Q: The target is the dihydrofolate reductase region from Candidatus Gottesmanbacteria: MINVTLYMAISANGFIAKENDDVEWLSEQSWKSYQGMTRAIRCSVIGRKTYDLMPAEEFLDGCLYIVLTNQKGLKPKHASVVFVSTPQEAIKLAQEKNYSKILVAGGSTINHSFMEQKLIDEVYLDIEPTILGKGIPLFRPENFECKLELLGTKKLNANTIQLHYKVLR

The starting minibinder is: DARRRLAGLSDEDLEKARKVIRRYKRAVDDYRERNGGDLDERDLRRFVSVALQRLRFLFPDGLAPRFDAEVFRELAQ

Predicted structure:
């Protein structure tokens, strides 16, 4: 059984980016925490937009990056990248390679794809000390509800708190 | 003025900043190549946003020059 963990930094009111996709407001401590979790899990799922933005230097050594996209014929820009078209394919690939966990690292469409199919077991949310009047939501605004159990909290800096939840089914 | 905002940085800090910008400039060029030379304004803003975030991480809070698209362009030269 593989554990699927969602990790996202969000505004205090639930956005992952400004409407223009601006993420400049996210803290360094959240970024470092995310990198630490990526190194610990070593298997990440990201969307095509996130993948496109990553310079080759940001792919961490020893980590598998599974890019979720329907586009065919893509040539990976880094040896650690594998393309799949569904969350189930991502999970199957991680299981075949003997990973015990997958880190789902957004964006909104990827988060939604995994949540909609009830594939997420745990959630980490870094709550940044910013309120955005408009933005890109953590999940797409669809009809779903899911209950959570608080597993822990941690201050990443003076103003940023990380919440750790188990997803209840 | 971007040049004025950057003038307060040491040569070492300026080179660190240029390294970050060159990394993202290469990412932009690679993306453009993969998409047949096309890069719309929205896509460019996404790259610039992440690059500026990474620049801010190089400096302690409150001590960084203000980084914006002008700074990105100045450092990309």
């Amino acid at each position: 059984m593989i554990n699927v963990t969602l990790y996202m930094a969000i505004s205090a009111n639930g956005f992952i980016a400004k409407e223009n996709d601006d993420v400049e407001w996210l803290s360094e401590q959240s970024w470092k925490s995310y990198q630490g979790m990526t190194r610990a899990i070593r298997c990440s799922v990201i969307g095509r937009k996130t993948y496109d933005l990553m310079p080759a230097e940001e792919f961490l050594d020893g980590c598998l990056y599974i890019v979720l996209t329907n586009q065919k014929g893509l040539k990976p820009k880094h040896a650690s990248v594998v393309f799949v078209s569904t969350p189930q394919e991502a999970i199957k690939l991680a299981q075949e390679k003997n990973y015990s966990k997958i880190l789902v690292a957004g964006g909104s469409t990827i988060n939604h794809s995994f949540m909609e199919q009830k594939l997420i077991d745990e959630v980490y949310l870094d709550i940044e000390p910013t309120i955005l009047g408009k933005g890109i939501p953590l999940f797409r605004p669809e009809n779903f509800e899911c209950k959570l159990e608080l597993l822990g909290t941690k201050k990443l800096n003076a103003n940023t708190i990380q919440l750790h939840y188990k997803v209840l089914r | 003025d971007a040049r004025r905002r950057l003038a307060g940085l040491s040569d070492e800090d300026l080179e660190k900043a240029r390294k970050v910008i060159r990394r993202y400039k290469r990412a932009v060029d690679d993306y453009r190549e993969r998409n047949g030379g096309d890069l719309d304004e929205r896509d460019l803003r996404r790259f610039v946003s992440v690059a500026l975030q990474r620049l801010r991480f190089l400096f302690p809070d409150g001590l960084a020059p203000r980084f914006d698209a002008e700074v990105f362009r100045e450092l990309a030269q």

A: All structures and outcomes here are computed predictions, not laboratory measurements.

Q: Would R42K in the binder be expected to raise or lower binding?

A: Neither; predicted binding stays about the same. R42, on helix 3, only grazes target D21, and lysine keeps the charge without any steady contact. The starting design remains the running best.

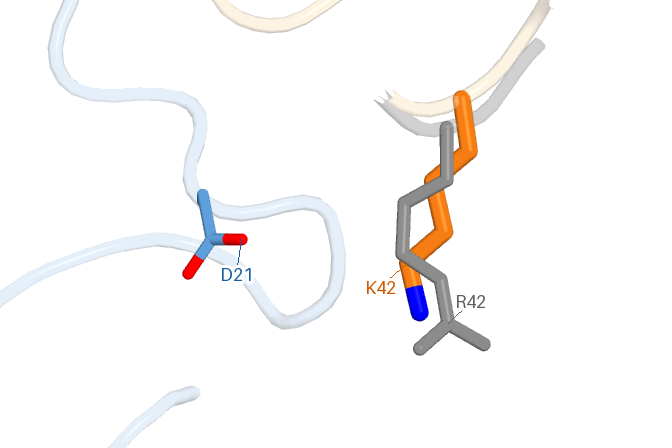
R42K near target D21, with the old side chain gray, the new one orange and target residues blue. Throughout, dashed lines are the polar contacts of just the one model drawn; a bond that most other predictions lack is treated as absent in the text.

Q: Is Y24F+R34D+F57H an upgrade?

A: No, a predicted sidegrade, and it is not kept. On helix 2, F24 still rests on target P55 but loses the hydrogen bond to target E58. D34 trades a like-charge neighbor, target K77, for another, target D52, and touches target L74. On helix 3, F57 lies against target S27, E28 and W31, whereas histidine keeps only W31. Gains and losses may cancel.

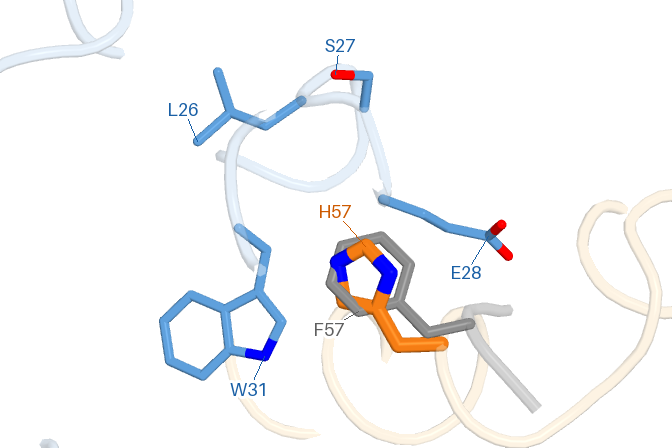
F57H beside target L26, S27, E28 and W31.

Q: Does F57L improve recognition of the target?

A: No, predicted recognition worsens. Leucine reaches target E28 and W31 but not S27, and binder Q53 loses its hydrogen bond to the target V23 backbone. A broad aromatic ring probably covers this patch better.

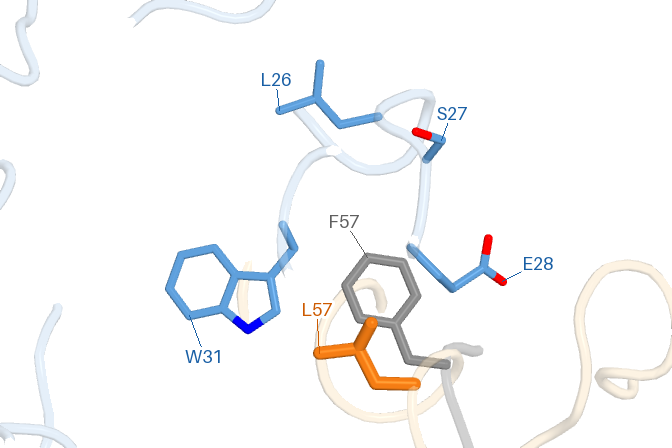
F57L beside target L26, S27, E28 and W31.

Q: Good or bad for predicted binding: R54Y+R56I?

A: Very bad, by prediction. On helix 3, R54 lies against target W31 and forms a salt bridge with target E58, while R56 hydrogen-bonds to the backbone of target E24 and L26. The candidate has no reliable pose. Removing two cations from an acidic interface is a plausible cause.

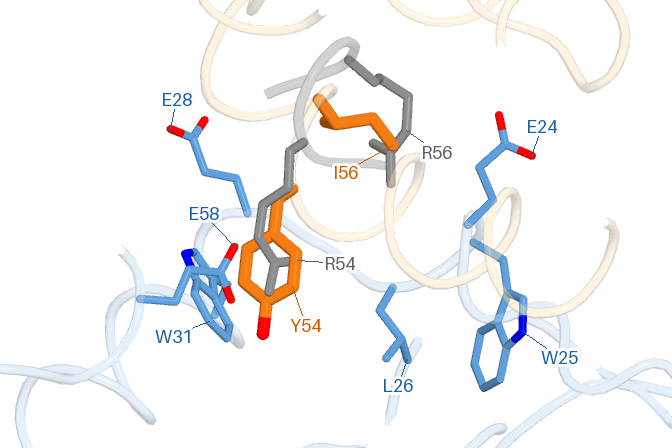
R54Y+R56I overlaid on the running best's pose, near target E24, L26, W31 and E58.

Q: What is the expected effect of F57Y?

A: It is expected to diminish binding. Tyrosine keeps the ring's contacts and adds hydrogen bonds to the backbone of target L26 and S27, so the contacts do not explain the drop. Burying a hydroxyl may cost more than those bonds repay.

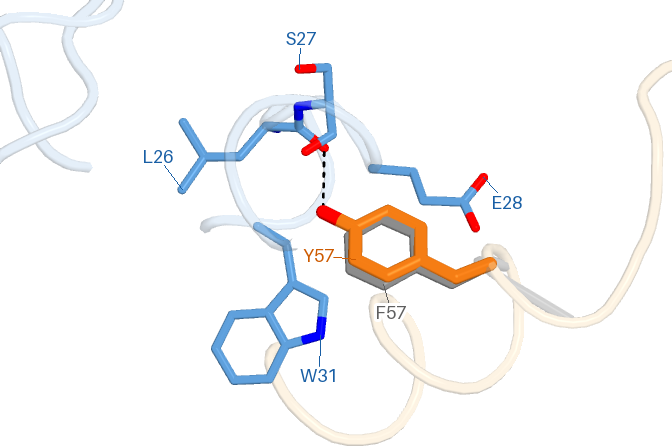
F57Y beside target L26, S27, E28 and W31.

Q: What is the predicted consequence of R46H+Q53Y?

A: Decline. On helix 3, H46 trades a salt bridge with target D21 for a backbone hydrogen bond. Y53 leaves target V23 and E24 for L26, S27 and W31. Binder F57 loses target S27, suggesting that the new ring intrudes on its space.

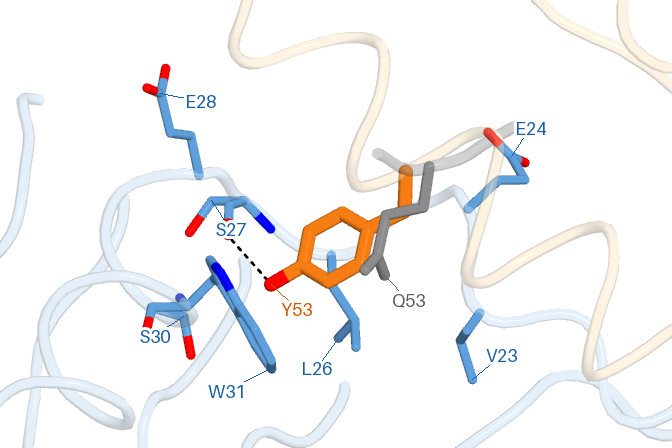
Q53Y amid target V23, E24, L26, S27 and W31.

Q: Relative to the running best, would R46Y+R56N be expected to raise or lower binding?

A: It is predicted to lower it. Y46 spreads over target D21, V23, K49 and L53 but cannot form a salt bridge. N56 loses arginine's backbone hydrogen bonds, probably through lack of reach. Either replacement could be responsible.

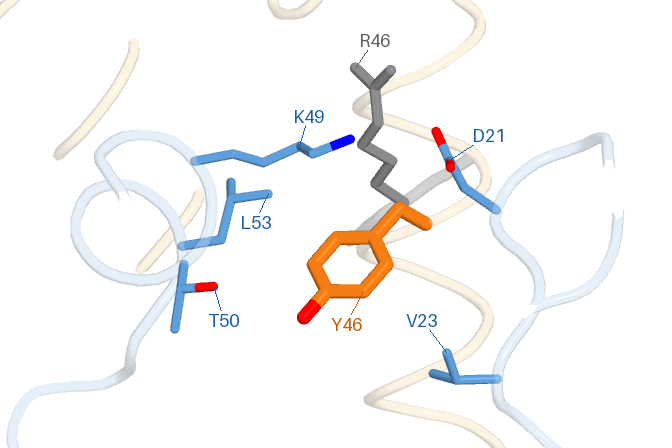
R46Y beside target D21, V23, K49 and L53.

Q: Is L52F+Q53K+F67M an upgrade?

A: No, a predicted downgrade. On helix 3, F52 touches target E24 as leucine does, while K53 gives up the hydrogen bond to the target V23 backbone. M67, on helix 4, loses a marginal contact with target E24. The missing hydrogen bond is one possible cause.

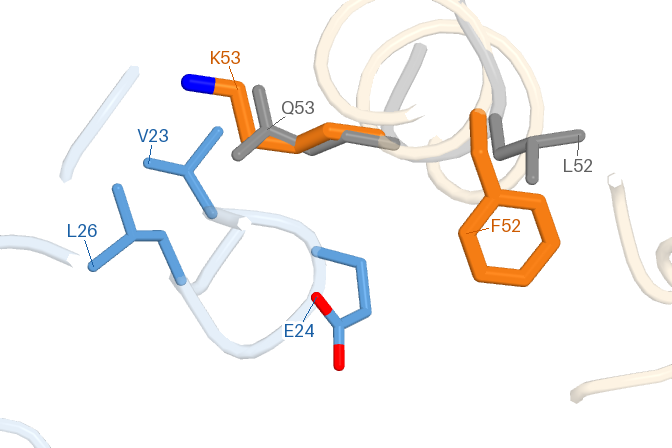
Q53K+L52F beside target V23, E24 and L26.

Q: Does L52M improve recognition?

A: Yes, predicted recognition improves, and this candidate becomes the running best. Methionine still lies against target E24, and binder S49 gains a hydrogen bond to that residue's backbone. A flexible, unbranched side chain may settle more easily against this loop.

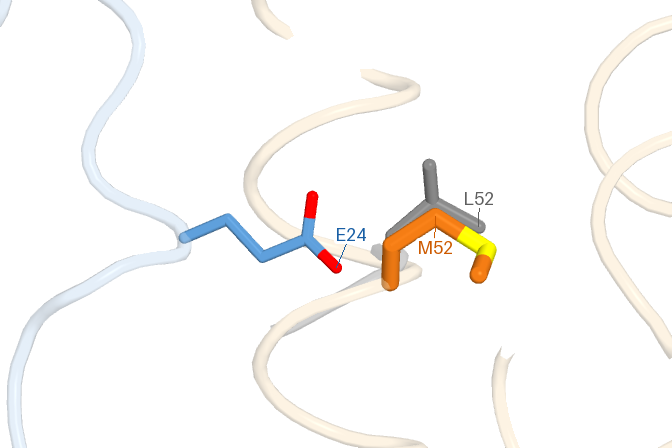
L52M beside target E24.

Q: Good or bad for predicted binding: R42F+R46Y+R56Y?

A: Very bad in the model, which finds no dependable pose. In the running best, R42 and R46 both form salt bridges with target D21, and R56 holds the target backbone. Swapping all three for aromatics removes charge and adds bulk, and either could matter.

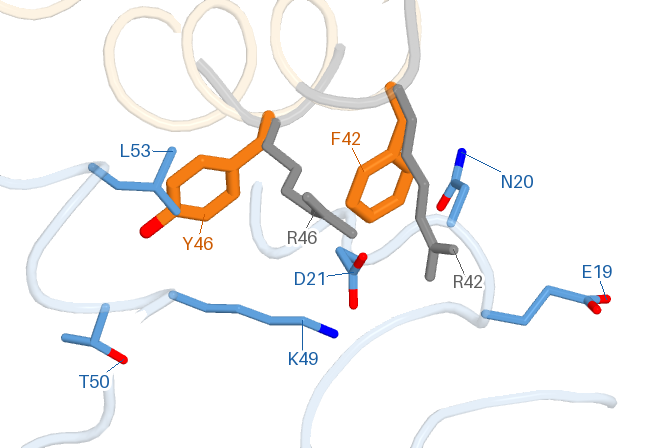
R46Y+R42F overlaid on the running best's pose, near target D21, K49 and L53.

Q: What is the expected effect of F57H alone?

A: It is expected to diminish binding sharply. Histidine keeps target E28 and W31 but loses L26 and S27, and binder Q53 again loses its backbone hydrogen bond. The smaller, more polar ring seems a poor fit, so its earlier companions, Y24F+R34D, may have masked a cost.

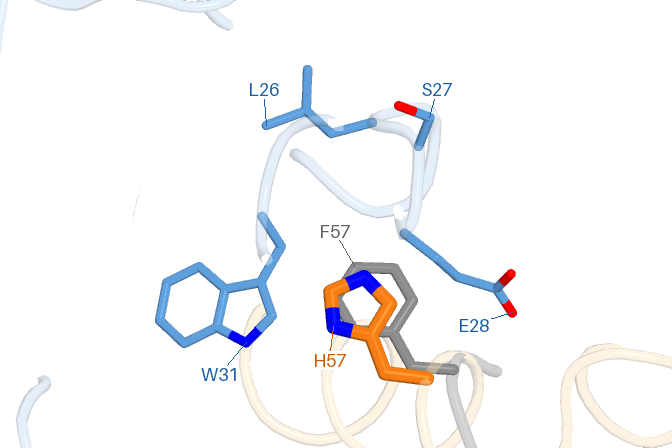
F57H beside target L26, S27, E28 and W31.

Q: In brief, what is the predicted consequence of R23K+R56Y+F57N?

A: Steep decline. K23, on helix 2, keeps target P55 and E57 and adds a salt bridge to target E58. But Y56 loses the backbone hydrogen bonds, and N57 retains only target E28. Those helix 3 losses probably dominate.

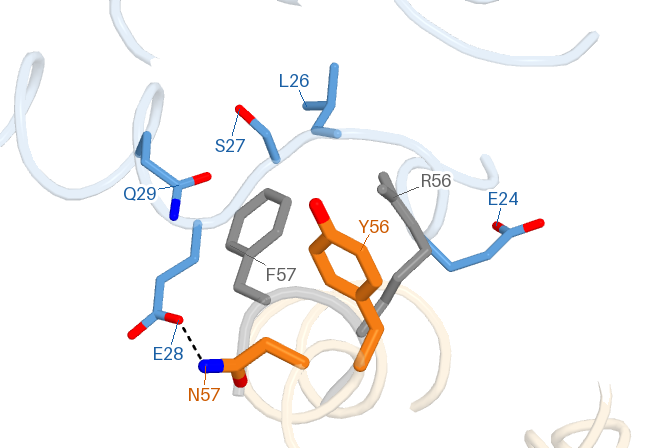
F57N+R56Y near target E24, L26, S27 and E28, with the old binder overlaid on the new pose.

Q: Would R23A+Y31F be expected to raise or lower binding?

A: Lower it, by prediction. A23 keeps target P55 but no longer reaches target E57. F31, on helix 2, rests on target D52 as tyrosine does. Losing a positive side chain beside a glutamate looks the likelier cause.

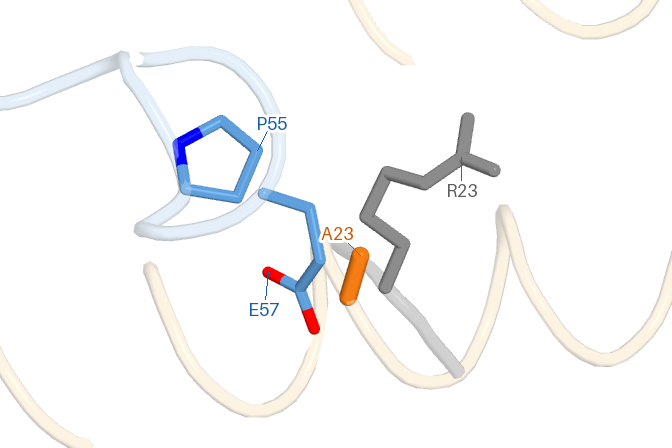
R23A beside target P55 and E57.

Q: Is Y24H+R56K an upgrade?

A: No, a predicted downgrade. H24 stays on target P55 but loses the hydrogen bond to target E58, and binder A27 slips off that proline. K56 preserves the backbone hydrogen bonds, though perhaps less effectively than arginine. The two effects cannot be separated.

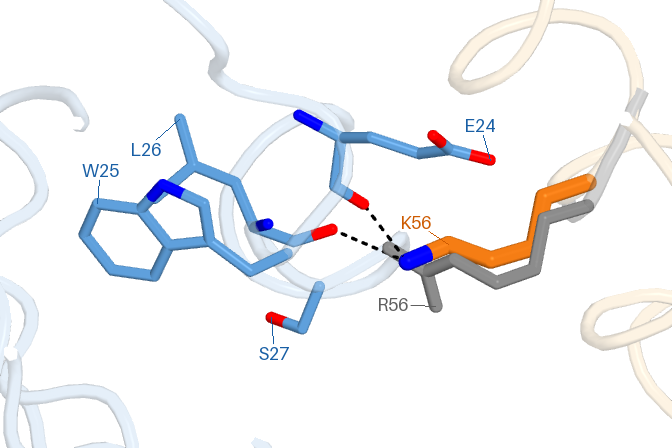
R56K beside target E24, W25, L26 and S27.

Q: Does D30N+D40S improve recognition?

A: No, predicted recognition worsens greatly. Neither position, on helix 2 and in the following loop, touches the target steadily before or after, so the contacts do not explain this. The aspartates might support the binder's own fold.

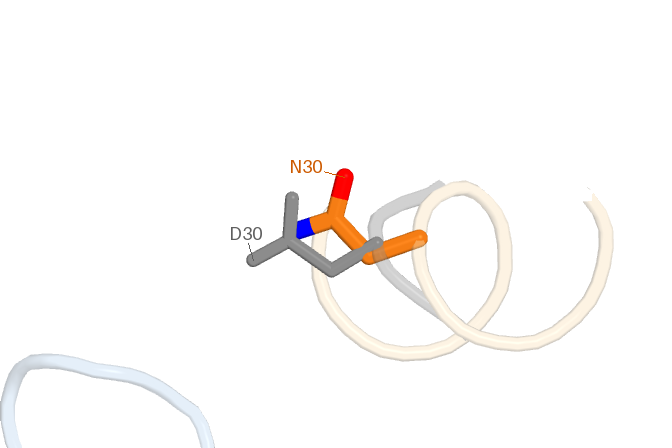
D30N, with no target residue close enough to draw.

Q: Good or bad for predicted binding: F47K?

A: Very bad, by prediction, with no trustworthy pose. F47, on helix 3, presses against target D52 and L53. Lysine could in principle pair with the aspartate, but hydrophobic cover for the leucine apparently matters more.

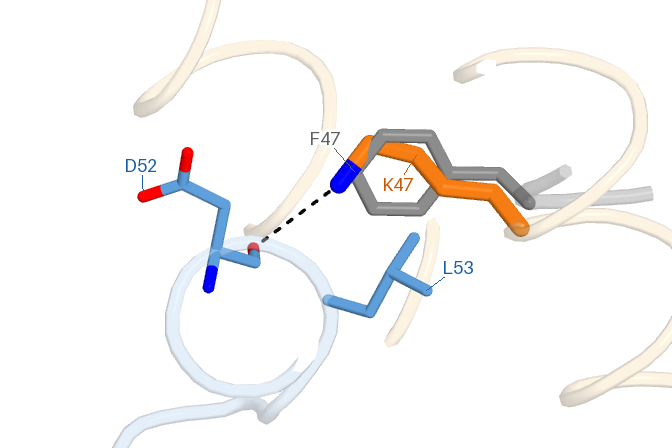
F47K beside target D52 and L53.

Q: What is the expected effect of Y24H+R46A+D68K?

A: It is expected to enhance binding, and all three join the running best. H24 again keeps only target P55. A46 gives up the salt bridge to target D21 but still touches target L53, and no longer puts a positive charge near target K49. K68, on helix 4, makes no steady contact but may suit the acidic surface from a distance. No single replacement can take the credit.

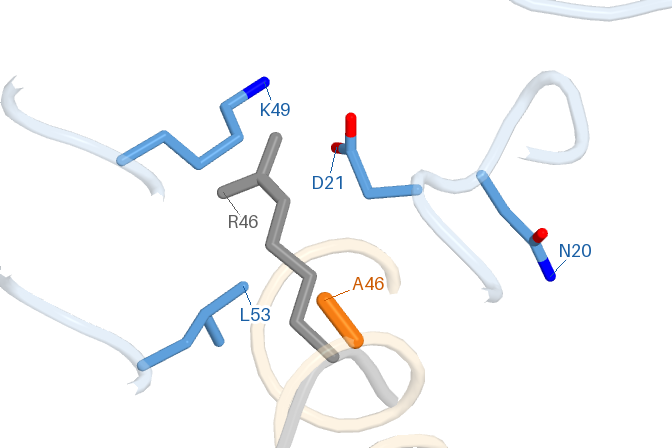
R46A near target N20, D21, K49 and L53.

Q: What is the predicted consequence of Y31F+R34D?

A: Improvement, and both are kept. F31 stays on target D52. R34 has a salt bridge to that aspartate but lies near target R48 and K77, both positive. D34 escapes that repulsion, touches target L74 and makes a backbone hydrogen bond with target Q71, though it sits close to the like-charged D52. Charge relief may help, but neither replacement is tested alone.

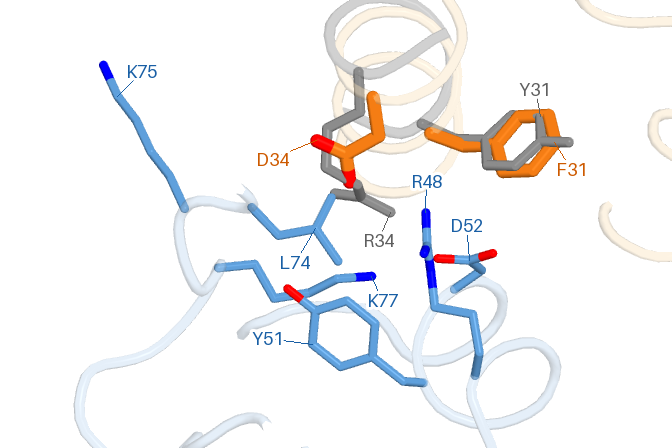
R34D+Y31F near target R48, D52, L74 and K77.

Q: Which design is best overall?

A: The one carrying Y24H+Y31F+R34D+R46A+L52M+D68K, predicted to bind far better than the start: DARRRLAGLSDEDLEKARKVIRRHKRAVDDFREDNGGDLDERDLRAFVSVAMQRLRFLFPDGLAPRFKAEVFRELAQ

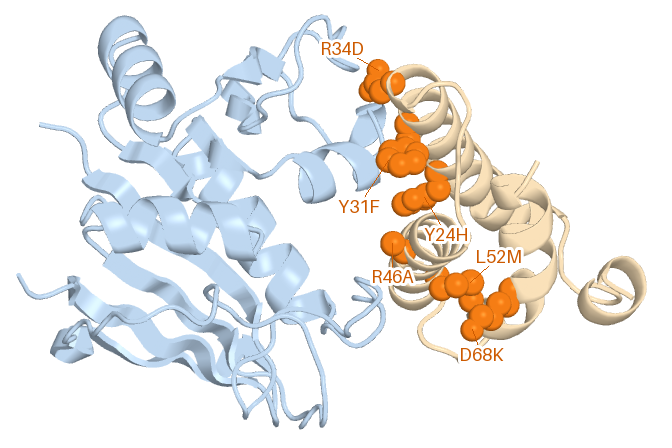
The final complex, with the target pale blue, the binder pale orange and side chains differing from the start as orange spheres.

Q: What does this target want from a binder?

A: The predictions favor a helix 3 anchored by two phenylalanines, F47 on target D52 and L53, and F57 on target S27, E28 and W31. They favor methionine at 52 against target E24. With less direct evidence, they support keeping Q53 and R56 for hydrogen bonds to the target backbone, and R54 for target W31 and E58.

On helix 2, the best design keeps R23 and R26 toward target E57, with rings at 24 and 31 over target P55 and D52. Alanine at 46 and aspartate at 34, both near positive target residues, are favored within combinations.

The predictions argue against lysine at 47, even close substitutes for F57, stripping several arginines from helix 3, and removing D30 and D40 together. Extra contacts alone do not guarantee better predicted binding.